User: The target is a DUF1491 family protein: MHDIQAKLLLSVQRALLGAVSSRLRAVTCRWEGVGITLRFVFDGEPADLDFEDAGIVAAEVAADFPAPWTVDEDIARLDYPDDLRPGALALWAFRRKESAMTGNPR
The starting antibody Fv, numbered sequentially along each chain: VH: EVQLVQSGAEVKKPGESLKISCKGSGYTLTSEWIGWVRQMPGKGLEWMGDINLNNSKTYYSEKFKVQVTISADKSISTAYLQWSSLKASDTAMYYCARRRIDSNSLFAYWGQGTLVTVSS VL: DIVMTQTPLSLSVTPGQPASISCRSSQSLQDFNGKNFLHWYLQKPGQSPQLLIYEASKRAEGVPDRFSGSGSGTDFTLKISRVEAEDVGVYYCMQGFQRPLTFGQGTKVEIK

Structure prediction before any mutation:
């Protein structure tokens, strides 16, 4: 059983309730040691509110983990349609629906 | 290319204030964490703390938590290390370092160092 | 805090001969993914620290293959297969497992 992985993903997904703007393309995460990284990827230049929301999500995730765990938010810009995969962390907590904008030729 | 450029050497007297800086060039929204490392003359490396440039979230080593203030100005990609009242024991080399994007703890990019000398 | 202990603190090496540096931690640096968060730095005289080895055994970009790292948990080793004049300096291990990040005391490597 991957108790840490499930706990992290559930914590992030709960923290994202009400915190996902239309510009947010993805949230990926990982842990190393007892350090968690949350990576927020935005379509276009992140606004001040985007930084504030990411900080709130990180604080809510941190509340679910005991010391000495820490949570680092990492905020990036990668405009649609650039590929999210090269910069993604191992665990996907959120991915914006994007394919409907260009049809579905796959 | 990531570069970290630190402010120049300082010669100060006990009781004076000081703010030294670490400016990143080639800044993008990759890794936003800058760490500060002290090296006293003839001694080893000590992690002082780190800061997120985007939101100024900070972590301090307990040893340094009340001795210095770490701050940032994201508009110019700059982190700061600040003393309100210097002591002779603050004489040291101070490095800033930036994390590699794929690690929580790996400081791969280092500034050139700022020598701070505090003497009567 | 995780205490990092290096041995030896000083090492004199004949050029071309191997060198070995030990680093021990007061608790395991291996996380739930099985990775070991132990990093090695070299500080050459008058220079900033530079990364040599990360995650116990991975060489940083541009680092010659005469440098290798090994170990897991609490015991780690840096080896230099053939010491060269440019390898002189102080070697530090650092744990990246948790804050506060901590360094070993350093091992000064000299050519005799």
């Amino acid at each position: 059983m991957h108790d840490i992985q499930a706990k992290l993903l559930l914590s992030v997904q709960r923290a994202l309730l009400g915190a996902v703007s239309s510009r947010l393309r993805a949230v990926t995460c990982r842990w190393e040691g007892v350090g968690i990284t949350l990576r927020f990827v935005f379509d276009g230049e992140p606004a001040d509110l985007d930084f504030e929301d990411a900080g709130i999500v990180a604080a809510e995730v941190a509340a679910d983990f005991p010391a000495p765990w820490t949570v680092d938010e990492d905020i990036a810009r990668l405009d649609y349609p650039d590929d999210l995969r090269p910069g993604a962390l191992a665990l996907w907590a959120f991915r914006r629906k994007e394919s409907a904008m260009t049809g579905n030729p796959r | 290319e990531v570069q970290l450029v630190q402010s120049g050497a300082e010669v100060k007297k006990p009781g004076e204030s000081l703010k030294i800086s670490c400016k990143g060039s080639g800044y993008t929204l990759t890794s936003e964490w800058i760490g500060w490392v002290r090296q006293m003359p003839g001694k080893g490396l000590e992690w002082m703390g780190d800061i997120n440039l985007n939101n100024s979230k900070t972590y301090y080593s307990e040893k340094f938590k009340v001795q210095v203030t770490i701050s940032a100005d994201k508009s110019i990609s700059t982190a700061y290390l600040q003393w309100s009242s210097l002591k002779a024991s603050d004489t040291a080399m101070y490095y800033c370092a930036r994390r590699r994007i794929d690690s929580n703890s790996l400081f791969a990019y280092w500034g050139q160092g700022t020598l701070v000398t505090v003497s009567s | 805090d995780i205490v990092m202990t290096q041995t030896p603190l000083s090492l004199s090496v004949t050029p071309g001969q191997p060198a070995s540096i030990s680093c021990r931690s007061s608790q395991s640096l291996q996380d739930f993914n099985g990775k070991n968060f132990l990093h090695w730095y070299l500080q050459k005289p008058g220079q900033s620290p530079q990364l040599l080895i990360y995650e116990a055994s991975k060489r940083a970009e541009g680092v010659p293959d005469r440098f290798s790292g090994s170990g897991s948990g609490t015991d780690f080793t840096l080896k230099i297969s053939r010491v060269e004049a440019e390898d002189v300096g102080v070697y530090y291990c650092m744990q990246g497992f948790q804050r506060p990040l901590t360094f070993g005391q350093g091992t000064k490597v000299e050519i005799k």

Model: All structures and effects here come from comparing computed predictions, not from measurement.

User: What would you expect heavy-chain I101E+N104P to do to binding strength?

Model: Probably little, so the starting design remains the current lead. In CDR-H3, I101 only grazes target R30 and R39, and glutamate finds no steady partner. Proline still rests against target E32 but gives up N104's hydrogen bonds to target R30, E32, G35 and T37. New contacts from heavy-chain K57 and Y59 to target D72 may compensate.

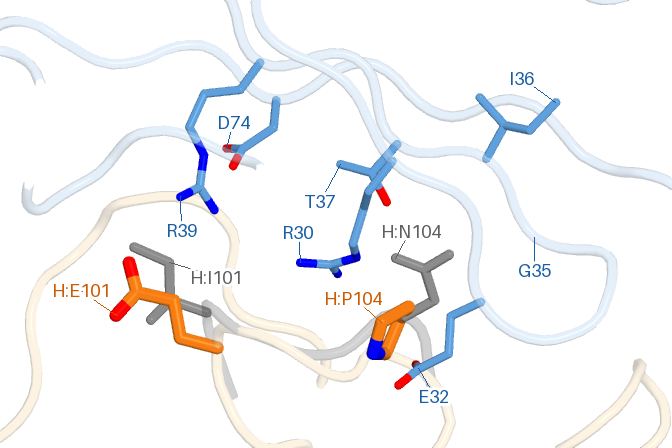
Heavy-chain I101E+N104P near target R30, E32 and T37, with old side chains gray, new ones orange and target residues blue. Throughout, dashed lines are the polar contacts of just the one model drawn; the text goes by what most predictions agree on, which may be fewer bonds.

User: Is heavy-chain Y59Q with light-chain N33I+F37Y an upgrade or a downgrade?

Model: A large predicted downgrade. In the current lead, heavy-chain Y59 lies against target T70 and hydrogen-bonds to the target V71 backbone. Light-chain N33 bonds to the target W31 backbone, while light-chain F37 covers target E32 and G33. The variant cannot be placed reliably, and no single swap can be blamed.

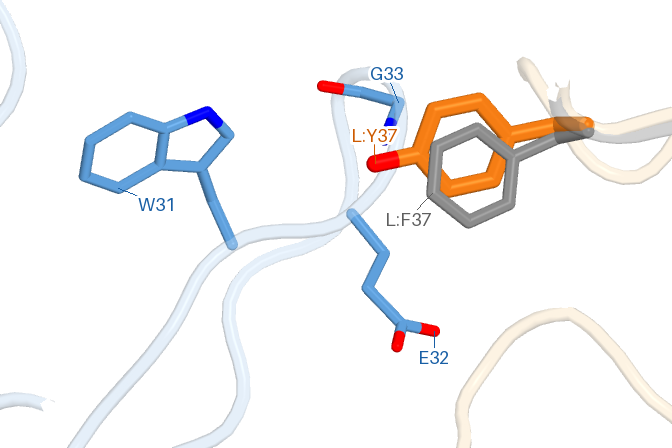
Light-chain F37Y overlaid on the earlier pose, beside target W31, E32 and G33.

User: Does heavy-chain L29F with light-chain F32D retain less affinity than the current lead?

Model: Yes, far less is predicted, and its pose is uncertain. L29 in CDR-H1 originally touches target A76, and F32 in CDR-L1 nestles against target I4 and W69. Aspartate would plausibly suit that hydrophobic patch poorly, though the bulkier heavy-chain residue could also contribute.

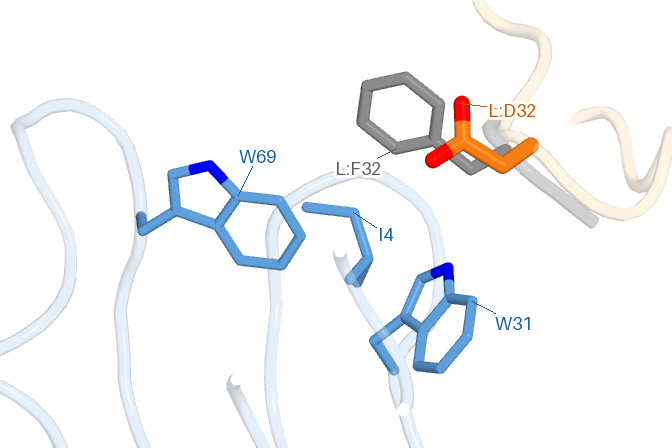
Light-chain F32D overlaid on the earlier pose, beside target I4, W31 and W69.

User: How would you expect heavy-chain L53P to affect binding?

Model: Probably strengthen it, and this variant becomes the current lead. Neither residue makes steady target contact, so proline may act by restricting the shape of CDR-H2. The pose shifts: heavy-chain N54 bonds to the target I75 backbone, and heavy-chain K57 replaces heavy-chain R99 in a salt bridge with target D72. Heavy-chain N52 and Y59 lose their bonds to the target backbone.

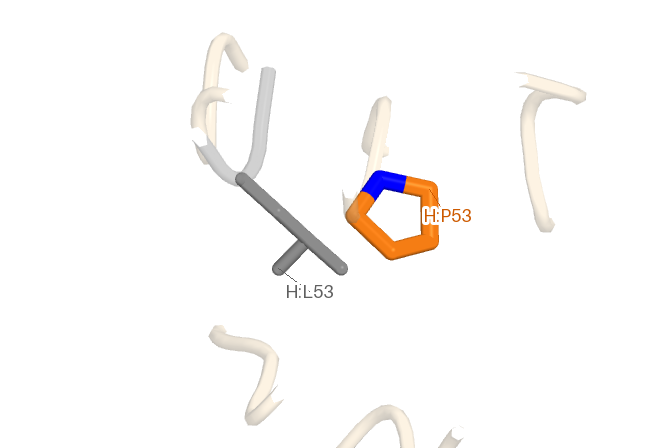
Heavy-chain L53P, with no target residue close enough to draw.

User: Is heavy-chain K57V+N104Y with light-chain N33M a step up or down?

Model: A long step down in the predictions, with no dependable pose. Valine cannot reproduce heavy-chain K57's salt bridge to target D72 or its side-chain bond to the target V71 backbone. Light-chain N33 gives up an amide suited to bonding with target W31, and heavy-chain N104, now only brushing target E32, becomes much bulkier. Any of these could matter.

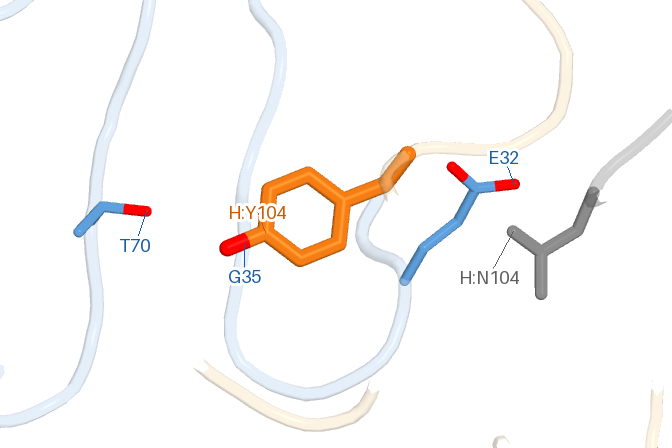
Heavy-chain N104Y overlaid on the earlier pose, near target E32, G35 and T70.

User: Does heavy-chain N104P alone retain less affinity than the current lead?

Model: Yes, it is predicted to retain less. Both residues merely skim target E32, so local contacts explain little. Elsewhere, heavy-chain R99 loses a salt bridge to target E32, and target D74 trades heavy-chain S31 for heavy-chain N54 and I101. This proline is tolerated alongside I101E in the starting design, so its effect seems to depend on context.

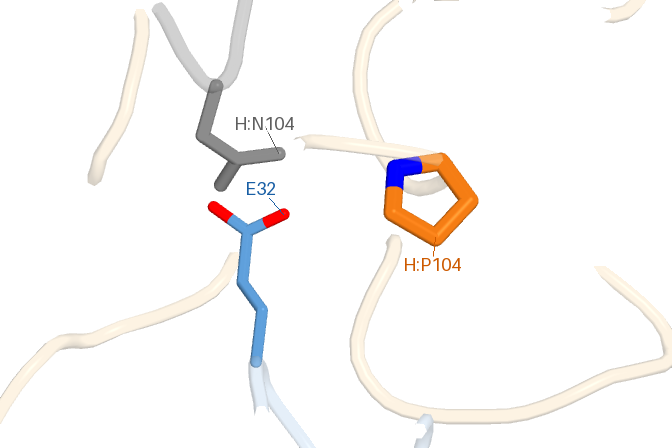
Heavy-chain N104P near target E32, with the old binder overlaid on the new pose.

User: What should heavy-chain N54Q with light-chain F37L do to binding?

Model: Probably strengthen it greatly, and both swaps join the current lead. The longer glutamine keeps the bond to the target I75 backbone and now also leans against that residue. Leucine covers target E32 and G33 as phenylalanine does. Heavy-chain N52 and Y59 regain their bonds to the target backbone, and heavy-chain R99 takes target D72 back from heavy-chain K57. Either swap, or both, may drive the gain.

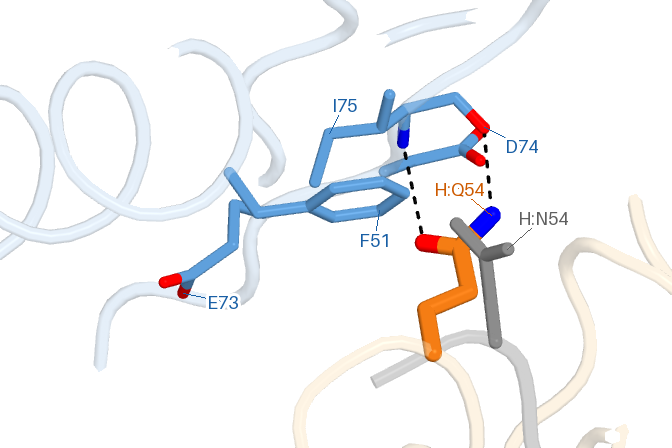
Heavy-chain N54Q beside target F51, E73, D74 and I75.

User: Is light-chain N33R an upgrade or a downgrade?

Model: Neither; it is a predicted sideways move and is not kept. Arginine preserves this CDR-L1 position's packing and hydrogen bond with target W31. Heavy-chain S103 gains a backbone bond to target R30 while light-chain F32 slips off target W69, changes that may balance.

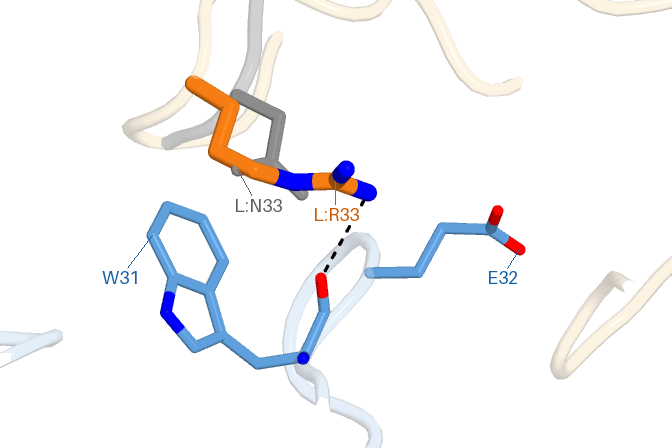
Light-chain N33R beside target W31 and E32.

User: Does light-chain K35R retain less affinity than the current lead?

Model: No, about the same is expected, and lysine stays. K35 forms a salt bridge with target E32 but sits near the positive target R30. Arginine instead rests on target E32 and bonds to the target W31 backbone, leaving the like charges close together.

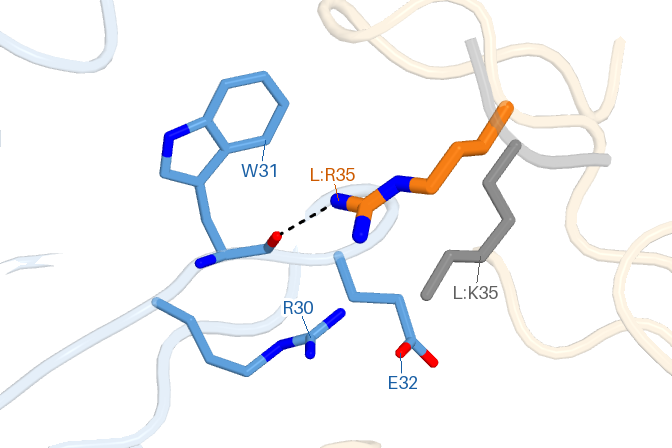
Light-chain K35R beside target R30, W31 and E32.

User: What would you expect from heavy-chain N104I+S105T with light-chain F32D?

Model: Probably much weaker binding, with no trustworthy pose. Isoleucine cannot make heavy-chain N104's side-chain bonds to target R30, G35 and T37, while heavy-chain S105 has little contact to lose. Light-chain F32 gives up a ring lying among target M1, I4, W31 and W69. Both variants containing F32D fare badly, which suggests that charge is unwelcome there, although neither isolates it.

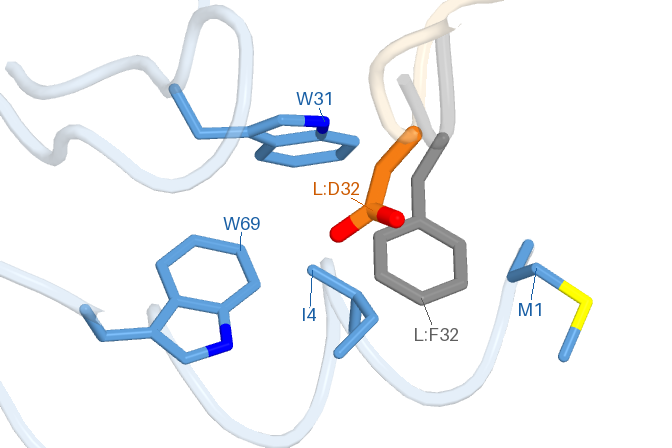
Light-chain F32D overlaid on the earlier pose, among target M1, I4, W31 and W69.

User: Is heavy-chain N104S a step up or down?

Model: Neither, by prediction, so the current lead stands. Serine keeps the backbone bond to target E32 but drops the bonds to target R30, G35 and T37, as heavy-chain S105 picks up a bond to target E32. The asparagine's network therefore appears dispensable, at least with a small polar replacement.

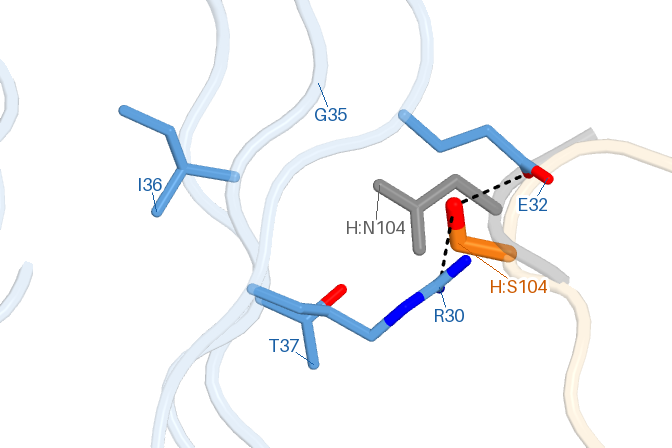
Heavy-chain N104S near target R30, E32, G35 and T37.

User: Does heavy-chain D102Y with light-chain D31Y retain less affinity?

Model: Yes, far less is predicted, and no reliable placement emerges. Heavy-chain D102 only grazes target R30 and E32, whereas light-chain D31 fits against target G33 and bonds to its backbone. Tyrosine may be too large for that close approach, but the swaps cannot be judged separately.

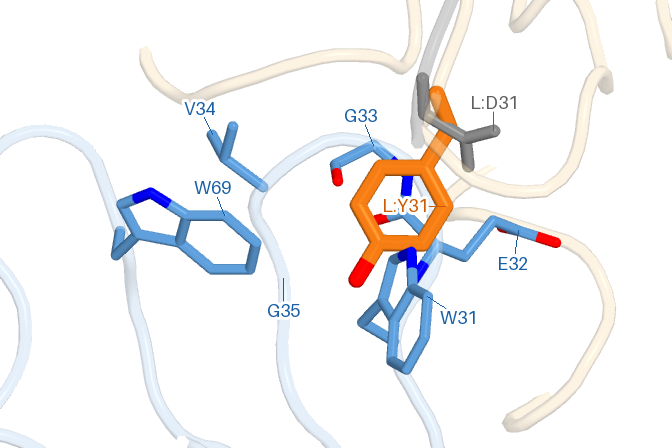
Light-chain D31Y overlaid on the earlier pose, near target E32, G33 and V34.

User: How should heavy-chain W33R with light-chain D31N+K35D affect binding?

Model: Probably strengthen it, making this the current lead. In CDR-H1, arginine keeps tryptophan's packing against target D72 and adds a salt bridge. Light-chain N31 retains the bond to target G33 and now touches target E32. Light-chain D35 leaves the interface, ending both lysine's attraction to target E32 and its repulsion from target R30. Better charge matching overall may outweigh the light chain's lost contacts with target I4 and W69 and its lost bond to target W31.

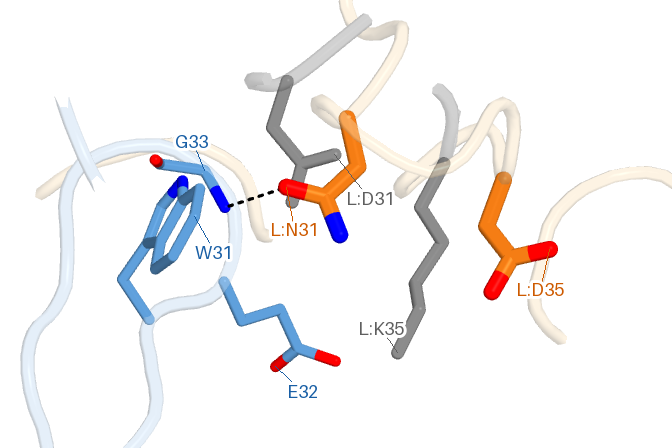
Light-chain D31N+K35D beside target W31, E32 and G33.

User: Is heavy-chain Y59P with light-chain F97Y+R99Q an upgrade or a downgrade?

Model: A predicted downgrade. Proline loses Y59's hold on target T70 and V71. In CDR-L3, glutamine forfeits R99's bond to target T70 and salt bridge with target D72, while Y97 keeps F97's contacts with target G33 and V34. The losses along the strand seem the likelier cause, despite new links from heavy-chain R33 to target E73 and D74.

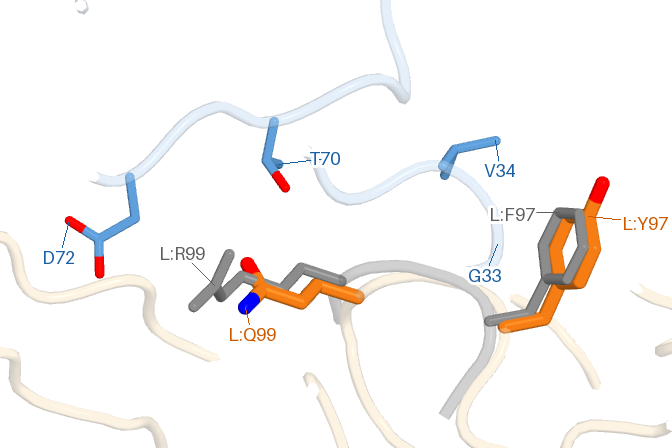
Light-chain F97Y+R99Q beside target G33, V34, T70 and D72.

User: Does heavy-chain N52V retain less affinity than the current lead?

Model: Yes, it is predicted to retain far less. N52 hydrogen-bonds to the target E73 backbone, which valine's nonpolar side chain cannot do. Nearby heavy-chain Q54 also lets go of target I75 and touches target F51 instead. This lone swap suggests that the asparagine helps align CDR-H2 with the target strand.

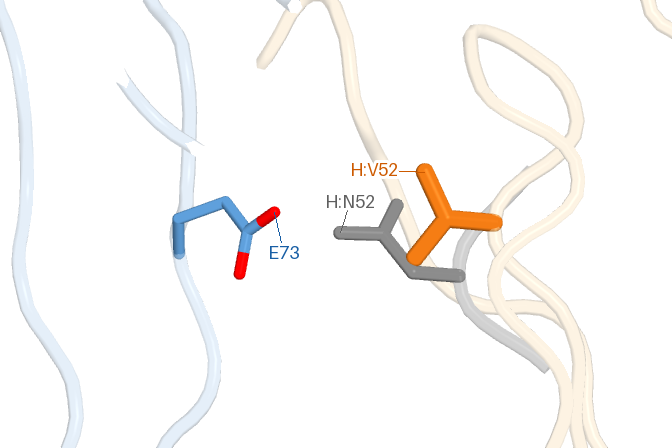
Heavy-chain N52V beside target E73.

User: What would you expect light-chain F32I+Q98M to do to binding?

Model: Probably weaken it, so neither swap is kept. Isoleucine still meets target M1 and W31, and methionine still meets target V34 and P68. With the same partners before and after, the contacts do not explain the decline.

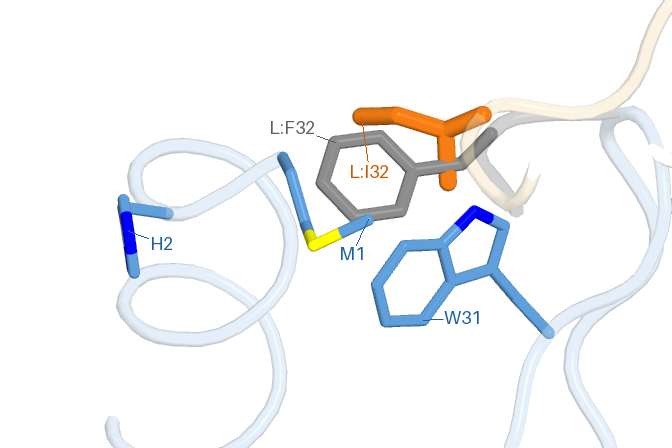
Light-chain F32I beside target M1, H2 and W31.

User: Which design comes out best overall?

Model: The one carrying heavy-chain W33R+L53P+N54Q and light-chain D31N+K35D+F37L. It is predicted to bind far better than the starting design, with a confidently modelled interface.

Its sequence: VH: EVQLVQSGAEVKKPGESLKISCKGSGYTLTSERIGWVRQMPGKGLEWMGDINPQNSKTYYSEKFKVQVTISADKSISTAYLQWSSLKASDTAMYYCARRRIDSNSLFAYWGQGTLVTVSS VL: DIVMTQTPLSLSVTPGQPASISCRSSQSLQNFNGDNLLHWYLQKPGQSPQLLIYEASKRAEGVPDRFSGSGSGTDFTLKISRVEAEDVGVYYCMQGFQRPLTFGQGTKVEIK

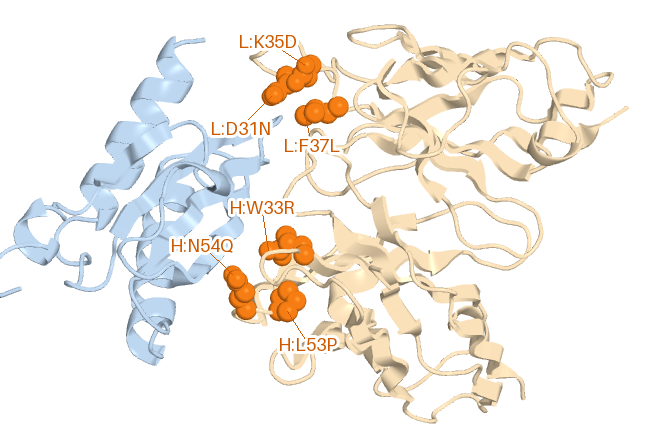
The whole final complex, with the target pale blue, the binder pale orange and side chains that differ from the start as orange spheres.

User: What does this target want from a binder?

Model: The predictions favor hydrogen-bonding side chains along the target backbone from V71 to I75, supplied by heavy-chain N52, Q54, K57 and Y59. The evidence is clearest for N52, and proline beside it at heavy-chain 53 helps without steady contact. The acidic target D72 and E73 appear to suit positive partners: heavy-chain R33 and K57, and light-chain R99.

Around target E32 to V34, the favored design has a small polar residue at light-chain 31, leucine at light-chain 37 and an aromatic ring at light-chain 97. Light-chain F32 supplies a hydrophobic face for target M1 and W31. Heavy-chain 104 tolerates serine, and light-chain 33 tolerates arginine.

The predictions argue against valine at heavy-chain 52 and, in some contexts, proline at heavy-chain 104. More tentatively, since the evidence comes from combined swaps, they disfavor aspartate at light-chain 32, bulk at light-chain 31, and removing the side chains that hold target T70 to D72.